# Side-chain changes in a minibinder against a Curtobacterium beta-lactamase family protein

A phenylalanine presents its ring from a β-strand of the target, a beta-lactamase family protein from Curtobacterium. The site around it is a stretch of sheet bordered by loops, mixing hydrophobic, polar and charged side chains. The binder is a helical protein of 94 residues.

Target sequence: MTLQESHQNVLDIFAAITSVVGEDGWAEGTESEWNGCSSQGGAGAQFMLTAIRNQPLSGTPDDVTKRVAAALKSRLGMEGIRVQHDETLSPPRTVIGYPNGYNGGTAADGFGLQFQTDPGFVGVIIYGHCVPGNPPKLGTPLNPRPSESSKPSGS

Starting binder: MSEKEKKIEEKRKKLLKILEKEKEVLKKLLENTTDPEDKNELRILYGQIVFYILVITNMDLSETGEKWLKSISREVRESLLQLRKIKKKIKKRK

Here is the predicted structure of the unmutated complex.
Amino acid sequence: MTLQESHQNVLDIFAAITSVVGEDGWAEGTESEWNGCSSQGGAGAQFMLTAIRNQPLSGTPDDVTKRVAAALKSRLGMEGIRVQHDETLSPPRTVIGYPNGYNGGTAADGFGLQFQTDPGFVGVIIYGHCVPGNPPKLGTPLNPRPSESSKPSGS
Amino acid sequence: MSEKEKKIEEKRKKLLKILEKEKEVLKKLLENTTDPEDKNELRILYGQIVFYILVITNMDLSETGEKWLKSISREVRESLLQLRKIKKKIKKRK
Repeated sequence: MTLQESHQNVLDIFAAITSVVGEDGWAEGTESEWNGCSSQGGAGAQFMLTAIRNQPLSGTPDDVTKRVAAALKSRLGMEGIRVQHDETLSPPRTVIGYPNGYNGGTAADGFGLQFQTDPGFVGVIIYGHCVPGNPPKLGTPLNPRPSESSKPSGS
Repeated sequence: MSEKEKKIEEKRKKLLKILEKEKEVLKKLLENTTDPEDKNELRILYGQIVFYILVITNMDLSETGEKWLKSISREVRESLLQLRKIKKKIKKRK
């Protein structure tokens, strides 16, 4: 997996989520960054996307979250996604933690998804696969046409 | 701005200061930690802190915002306790 493919995989996960939750309402609550990691005994790079949406859901948190899990499976082949409802949280939330459960962390290569909902809120944290290379600065193009200079600076 | 709104804004600013400091600490720990399980725990916490910053920055001063501010305040305290636990574990591991 290349740095470009790992980055695109994070964007594809986010797109699957927004296709279910809603395409609007994310622009002011989205942050992304490149982080250093270890891959195959050397320097690695990992893209992380964090996003929120402060708008009413078009359905219950359980129904929306199950539809998100289904979209992730059908579009991206993400298997074994567990939807958990946790009444002990304040506010109570319906969540996905992939691959290891909501509090179980990421895969060994750093890949993971945390998704949480209540009736007026969605929060997402997407950790890309750690791949060989050095972390680029935000705004550094990986696909020359669509991302050449439009990405926000990380500073 | 009402007195109530001023208090909410003061609490928001205080939480942002705490979160930005915690974020900086986590960045440095992630750079200096090599154990895969320790990095995984730090990575989760780092993502949560970035998430809390986004929520606090983007919440409004409505009744809903007050409820989220109270919830996030408790979650931030818990994240600081978790960070302390991870730091102790890293120190003892070596």

All structures and binding effects described here are computed predictions, and none has been measured. At the start, the binder's second helix lies across the sheet and its third helix reaches the edge of the site. Each mutant is compared with the parent sequence, the best design up to that point.

## R43Y, V50A, L54R and E75R

In the starting binder, Arg43 hydrogen-bonds to target Gln46, and Glu75 forms a salt bridge with target Arg93. Binder Val50 and Leu54 rest on the sheet around target Thr50. With all four replaced, the mutant underperforms severely in silico. It cannot be placed reliably on the target, so its contacts are unknown. Lost hydrophobic contact and repulsion from target Arg93 are both plausible causes.

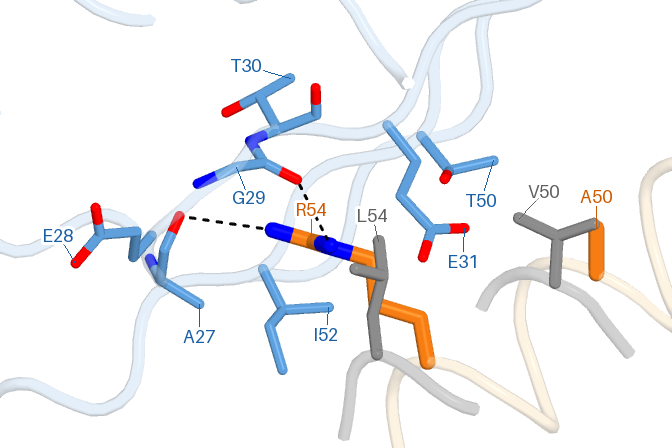
L54R and V50A near target Glu31, Thr50 and Ile52, with old side chains gray, new ones orange and target residues blue. Here and below, any dashes link polar atoms that lie close in one sampled model; the text goes by what most predictions agree on, which may be fewer bonds.

## Y46H

Binder Tyr46 hydrogen-bonds to target Glu33 and lies against Met48. The histidine mutant performs on a par with the parent sequence in silico and is not kept. The smaller ring only grazes target Asn35 and Met48, which suggests that the tyrosine's hydrogen bond contributes little.

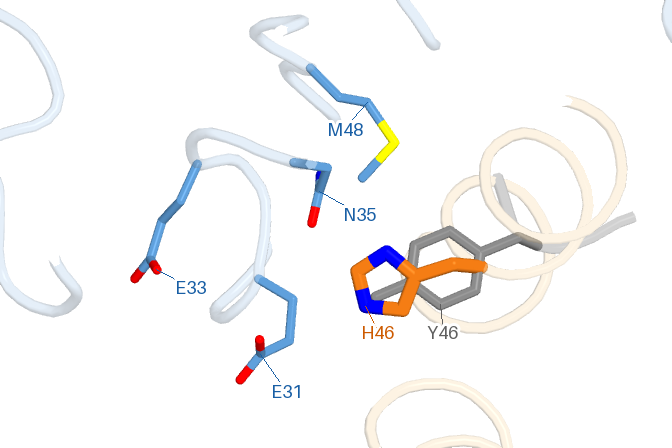
Y46H beside target Glu33, Asn35 and Met48.

## F51I and L54Y

Binder Phe51 sits among target Thr50, Ile52, Gln116, Phe121, Gly123 and Ile125, and binder Leu54 covers the adjoining surface toward Glu31. Changed together, they give a mutant that underperforms badly in silico. No dependable binding arrangement emerges. Isoleucine may fill the ring's space poorly, or tyrosine may crowd the leucine's position.

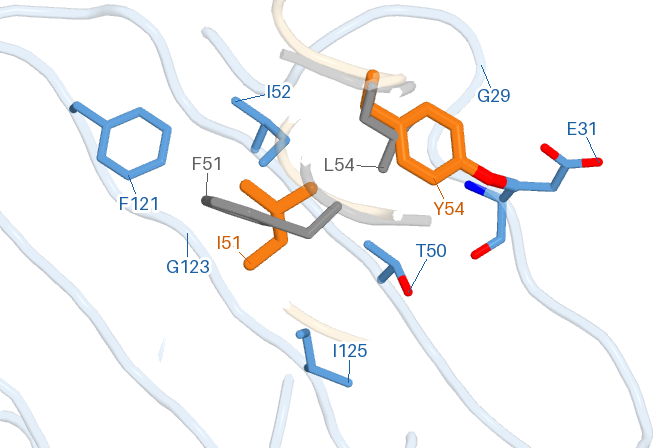
F51I and L54Y with target Thr50, Ile52, Phe121 and Ile125.

## W68R

On the binder's third helix, Trp68 leans against target Pro91 and Phe121. The arginine mutant outperforms the parent sequence by a wide margin in silico and replaces it. Arg68 still touches target Phe121 and adds a salt bridge to Asp118. Arginine probably suits this spot because its long stem can lie along the ring while its charged tip reaches the acid.

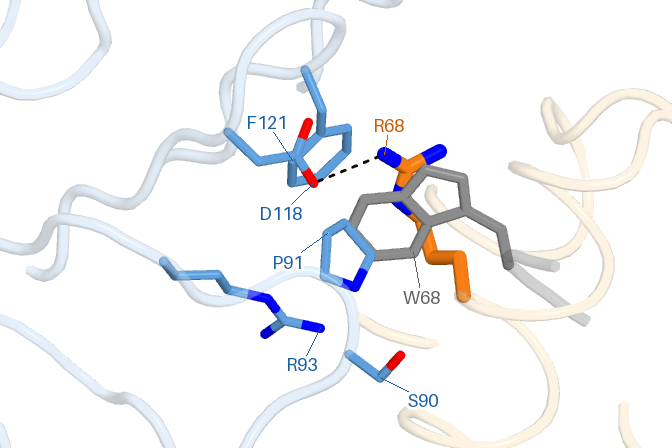
W68R among target Pro91, Asp118 and Phe121.

## L30M, F51W, R68M and R74Q

Binder Leu30 touches target Asn35, Phe51 occupies the hydrophobic patch by Ile52 and Ile125, Arg68 pairs with Asp118, and Arg74 hydrogen-bonds to the backbone of Thr88. In silico, this mutant underperforms heavily. Binder Met30 and Trp51 keep their predecessors' partners, but Met68 retains only target Phe121, and Gln74 makes no lasting contact. The missing salt bridge is a likely cost, although the bulkier ring and the lost hydrogen bond may also count.

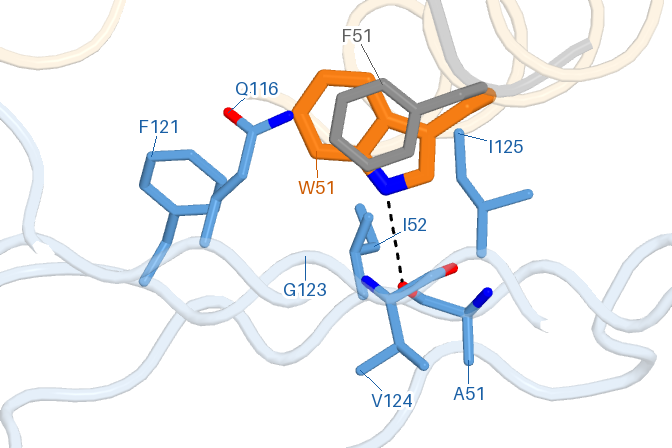
F51W against target Ile52, Gln116, Phe121 and Ile125.

## L54R

Binder Leu54 lies over target Glu31, Thr50, Ala51 and Ile52. Arginine here, without other changes, plainly underperforms in silico. It hydrogen-bonds to the backbone of target Ala27 and Gly29 but keeps only Ile52 of the leucine's partners. Polar bonds to the loop apparently do not repay the loss of close hydrophobic cover on the sheet.

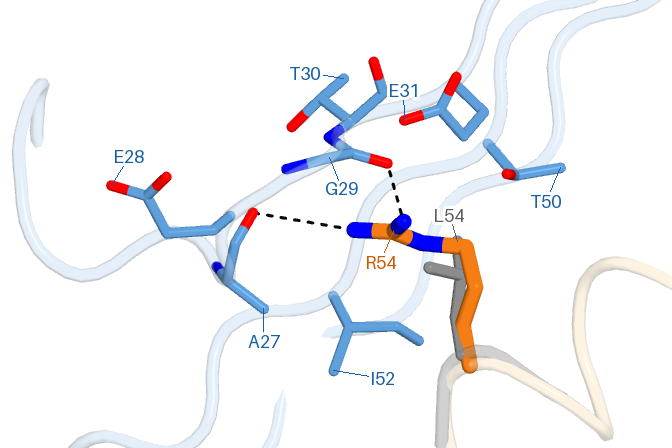
L54R near target Ala27, Gly29, Thr50 and Ile52.

## L30T, P36Q, K39L and V55K

Binder Leu30, Pro36 and Lys39 touch target Asn35, Ser38 and Cys37 respectively, while binder Val55 meets Phe121. The mutant underperforms the parent sequence by a large margin in silico. The first three positions keep little or no contact. Binder Lys55 reaches target Ile52 and Phe121 but brings a positive charge close to Arg93, and the salt bridge from binder Arg68 disappears. Damage at either end of the interface could explain the result.

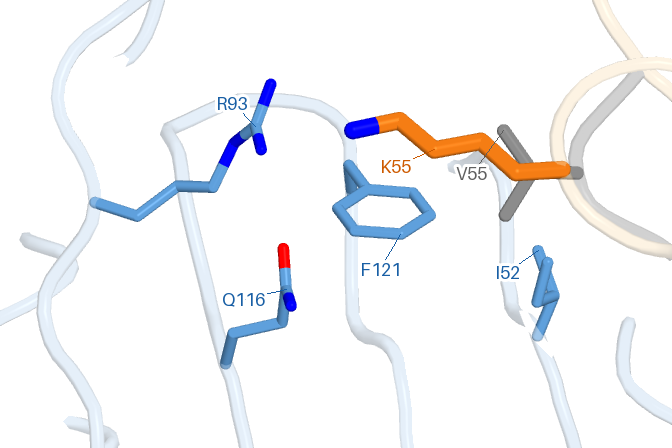
V55K with target Ile52, Arg93 and Phe121.

## V55Y

The small side chain of binder Val55 abuts target Phe121. Tyrosine in its place underperforms in silico. The new ring touches both Phe121 and Ile52 of the target, but binder Phe51 and Asn58 lose their contacts with Ile52. The larger residue seems to displace its neighbours.

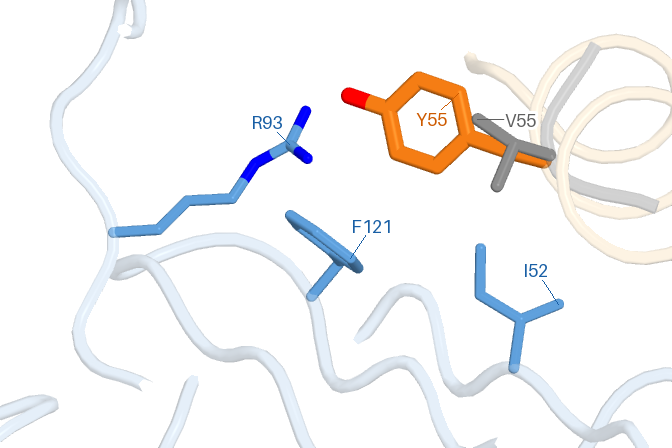
V55Y beside target Ile52, Arg93 and Phe121.

## I44T and Y46Q

Binder Ile44 touches target Thr106 and makes a backbone hydrogen bond to Tyr127, while binder Tyr46 contacts Glu33, Asn35 and Met48. Together the changes underperform sharply in silico. Binder Thr44 keeps the backbone bond but leaves Thr106, and the new glutamine bonds to target Asn35 and still touches Met48. Since histidine is tolerated at position 46, suspicion falls on the loss of isoleucine, though this pair cannot establish it.

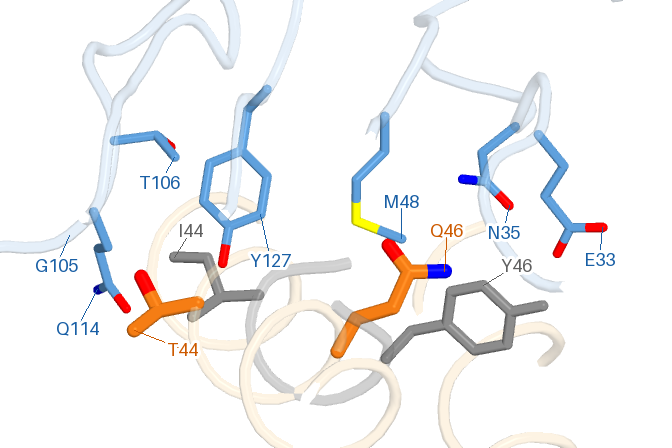
Y46Q and I44T with target Asn35, Met48, Thr106 and Tyr127.

## K11R, V55I, S71T and E75Q

Binder Lys11 has no persistent partner on the target, Val55 meets Phe121, Ser71 brushes the loop around Ser90, and Glu75 touches Leu89 and pairs with Arg93. In silico, the mutant underperforms the parent sequence. Binder Arg11 stays clear of the target and Ile55 still meets Phe121, while Thr71 and Gln75 only skim Leu89. Neutralizing the glutamate removes a salt bridge, a plausible cause that these combined changes do not isolate.

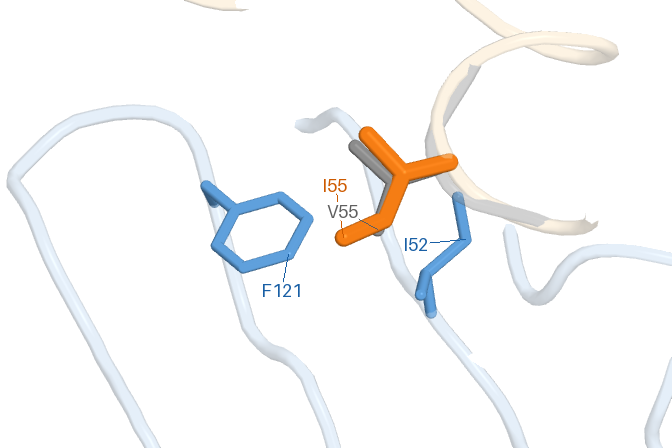
V55I next to target Ile52 and Phe121.

## F51G and K67S

Binder Phe51 covers the patch around target Ile52, Gly123 and Ile125, whereas binder Lys67 makes only glancing contact with Ser90. This mutant underperforms drastically in silico. The modelling finds no trustworthy complex. Glycine is the likelier cause, since it would leave the patch uncovered and also tends to destabilize helices.

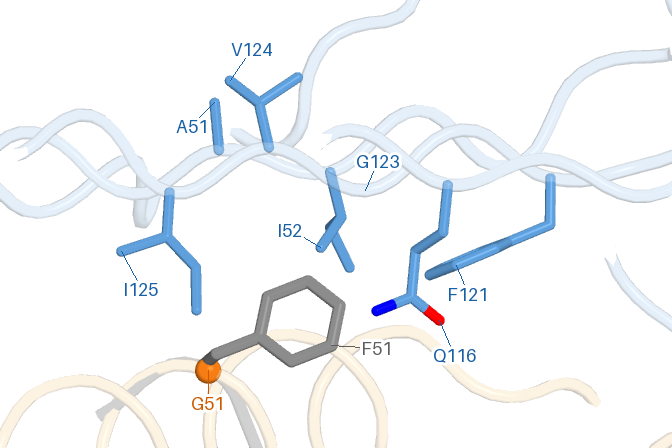
F51G, laid onto the earlier design's pose, with target Ile52, Phe121, Gly123 and Ile125.

## E3K, V50S, N58H and S71T

Binder Glu3 makes no regular contact, Val50 rests on target Glu31, Met48 and Thr50, and Ser71 lightly meets the loop around Ser90. Binder Asn58 touches target Ala27 and Ile52 and makes a backbone hydrogen bond to target Asn54. The mutant outperforms in silico, and all four changes enter the parent sequence.

Binder His58 keeps the asparagine's partners, Ser50 and Thr71 touch the target only lightly, and Lys3 remains free. Elsewhere, binder Lys23 gains a salt bridge to target Glu33, while binder Arg74 loses its hydrogen bond. The new charge pair may help, but the contacts do not single out a responsible change.

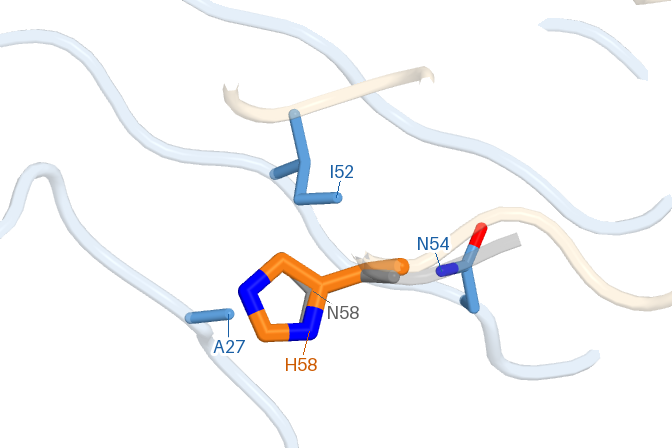
N58H with target Ala27, Ile52 and Asn54.

## F51Q and R68Y

Binder Phe51 fills its hydrophobic patch, and Arg68 links target Asp118 and Phe121. Replacing both yields a mutant that greatly underperforms in silico. Binder Gln51 hydrogen-bonds to target Gln116 and the backbone of Val124 but loses Phe121. Binder Tyr68 touches that ring but cannot form the salt bridge. The new hydrogen bonds appear insufficient to offset the combined loss of aromatic contact and charge pairing.

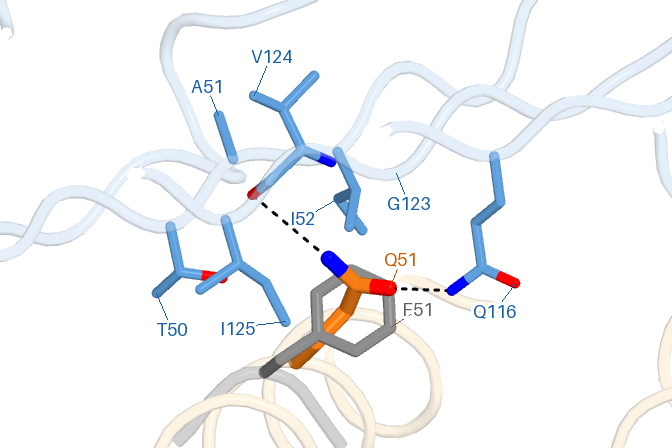
F51Q among target Ile52, Gln116, Val124 and Ile125.

## I44S

In the current parent sequence, the only steady contact of binder Ile44 is its backbone hydrogen bond to target Tyr127. Serine underperforms by a wide margin in silico. The bond survives, so the contacts at this position do not explain the drop, although binder Pro36 and Arg43 lose hold of target Ser38 and Cys37. Together with the earlier threonine mutant, this suggests that hydrophobic bulk here helps to seat the helix or support the binder's fold.

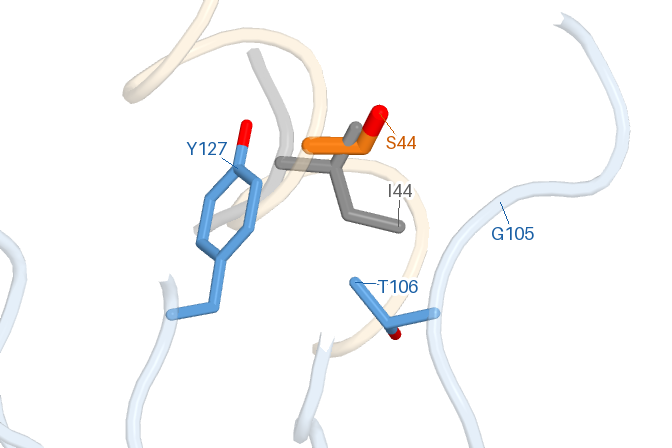
I44S near target Gly105, Thr106 and Tyr127.

## N40K and R43N

Binder Asn40 only brushes target Thr106 and Gly110, while binder Arg43 touches Cys37 and hydrogen-bonds to target Gln46. The double mutant outperforms in silico and becomes the parent sequence. Binder Lys40 extends along target Thr106 and Ala108 and bonds to the backbone of Ala107, and binder Asn43 bonds to the backbone of Gly36. Binder Lys23 also gains a salt bridge to target Glu31. The new side-chain lengths may better match the exposed backbone on either side, though neither change is tested alone.

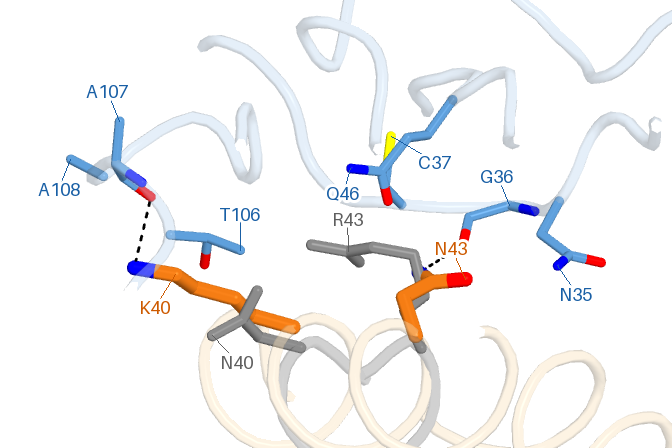
R43N and N40K with target Gly36, Cys37, Thr106, Ala107 and Ala108.

## F51Y

Binder Phe51 contacts target Ile52, Gln116, Phe121 and the strand from Gly123 to Ile125. In silico, tyrosine matches the parent sequence, which is retained. The new residue covers much the same patch and hydrogen-bonds to target Gln116, but no longer touches Phe121 or Val124. A ring of this size appears to be what matters, with the hydroxyl bringing no net gain.

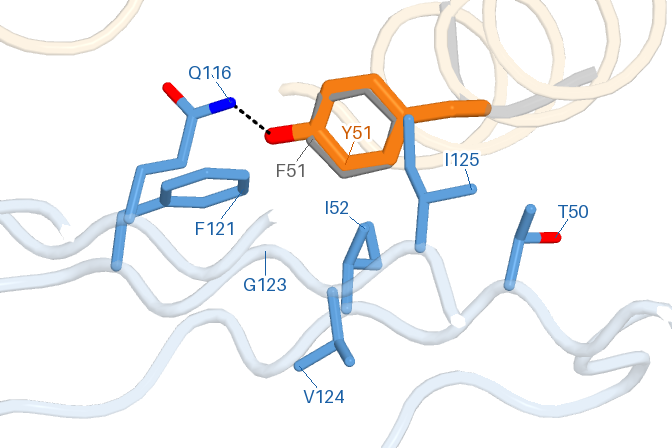
F51Y against target Thr50, Ile52, Gln116 and Ile125.

## Y46L

Binder Tyr46 hydrogen-bonds to target Glu33 and touches Asn35 and Met48. The leucine mutant neither outperforms nor underperforms in silico, and tyrosine stays. Leucine contacts only target Asn35, supporting the inference from histidine that the bond to Glu33 is dispensable.

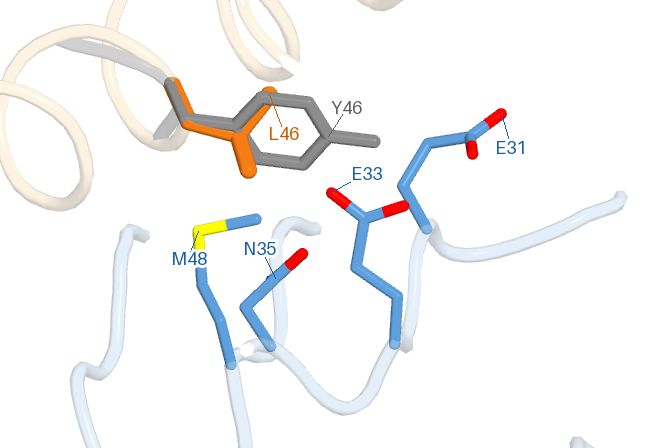
Y46L beside target Glu33, Asn35 and Met48.

## The resulting design

The best design carries E3K, N40K, R43N, V50S, N58H, W68R and S71T. It far outperforms the starting binder in silico, and its interface is predicted with confidence.

Final binder: MSKKEKKIEEKRKKLLKILEKEKEVLKKLLENTTDPEDKKELNILYGQISFYILVITHMDLSETGEKRLKTISREVRESLLQLRKIKKKIKKRK

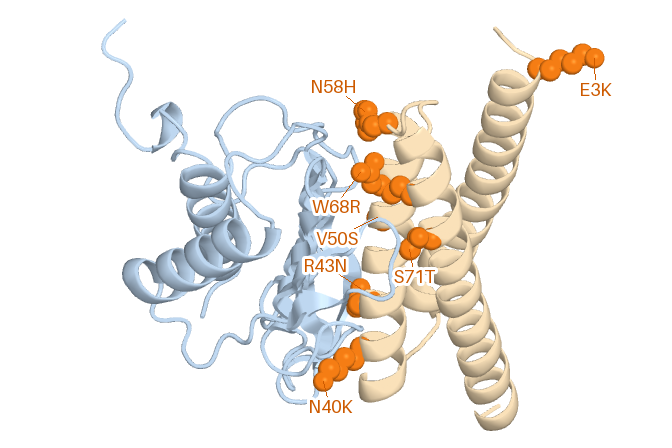
The whole final complex, with the target pale blue, the binder pale orange and side chains that differ from the start shown as orange spheres.

## What the target asks of a binder

The predictions favor an interface built around target Phe121 and Ile52. Binder position 51 is best served by phenylalanine or tyrosine; mutants carrying any other residue tried there fare much worse, though always alongside other changes. Next to it, leucine at 54 and a compact valine at 55 are preferred. Arginine at 68, touching target Phe121 and pairing with Asp118, gives the clearest predicted gain from a single change. Isoleucine at 44 is favored too, although its role is less evident from its contacts.

Toward the edges, the models favor lysine at binder position 40 together with asparagine at 43, both bonding to target backbone. With less certainty, they support glutamate at 75 opposite target Arg93, and lysine at 23 opposite target Glu31 and Glu33. Binder position 46 accepts tyrosine, histidine or leucine, and position 50 can take serine.

The predictions argue against a small polar residue at binder position 44, arginine at 54, a bulky ring at 55 and an uncharged residue at 68, and more tentatively against positive charge near target Arg93. Added hydrogen bonds are not expected to strengthen binding when they cost hydrophobic contact with the sheet.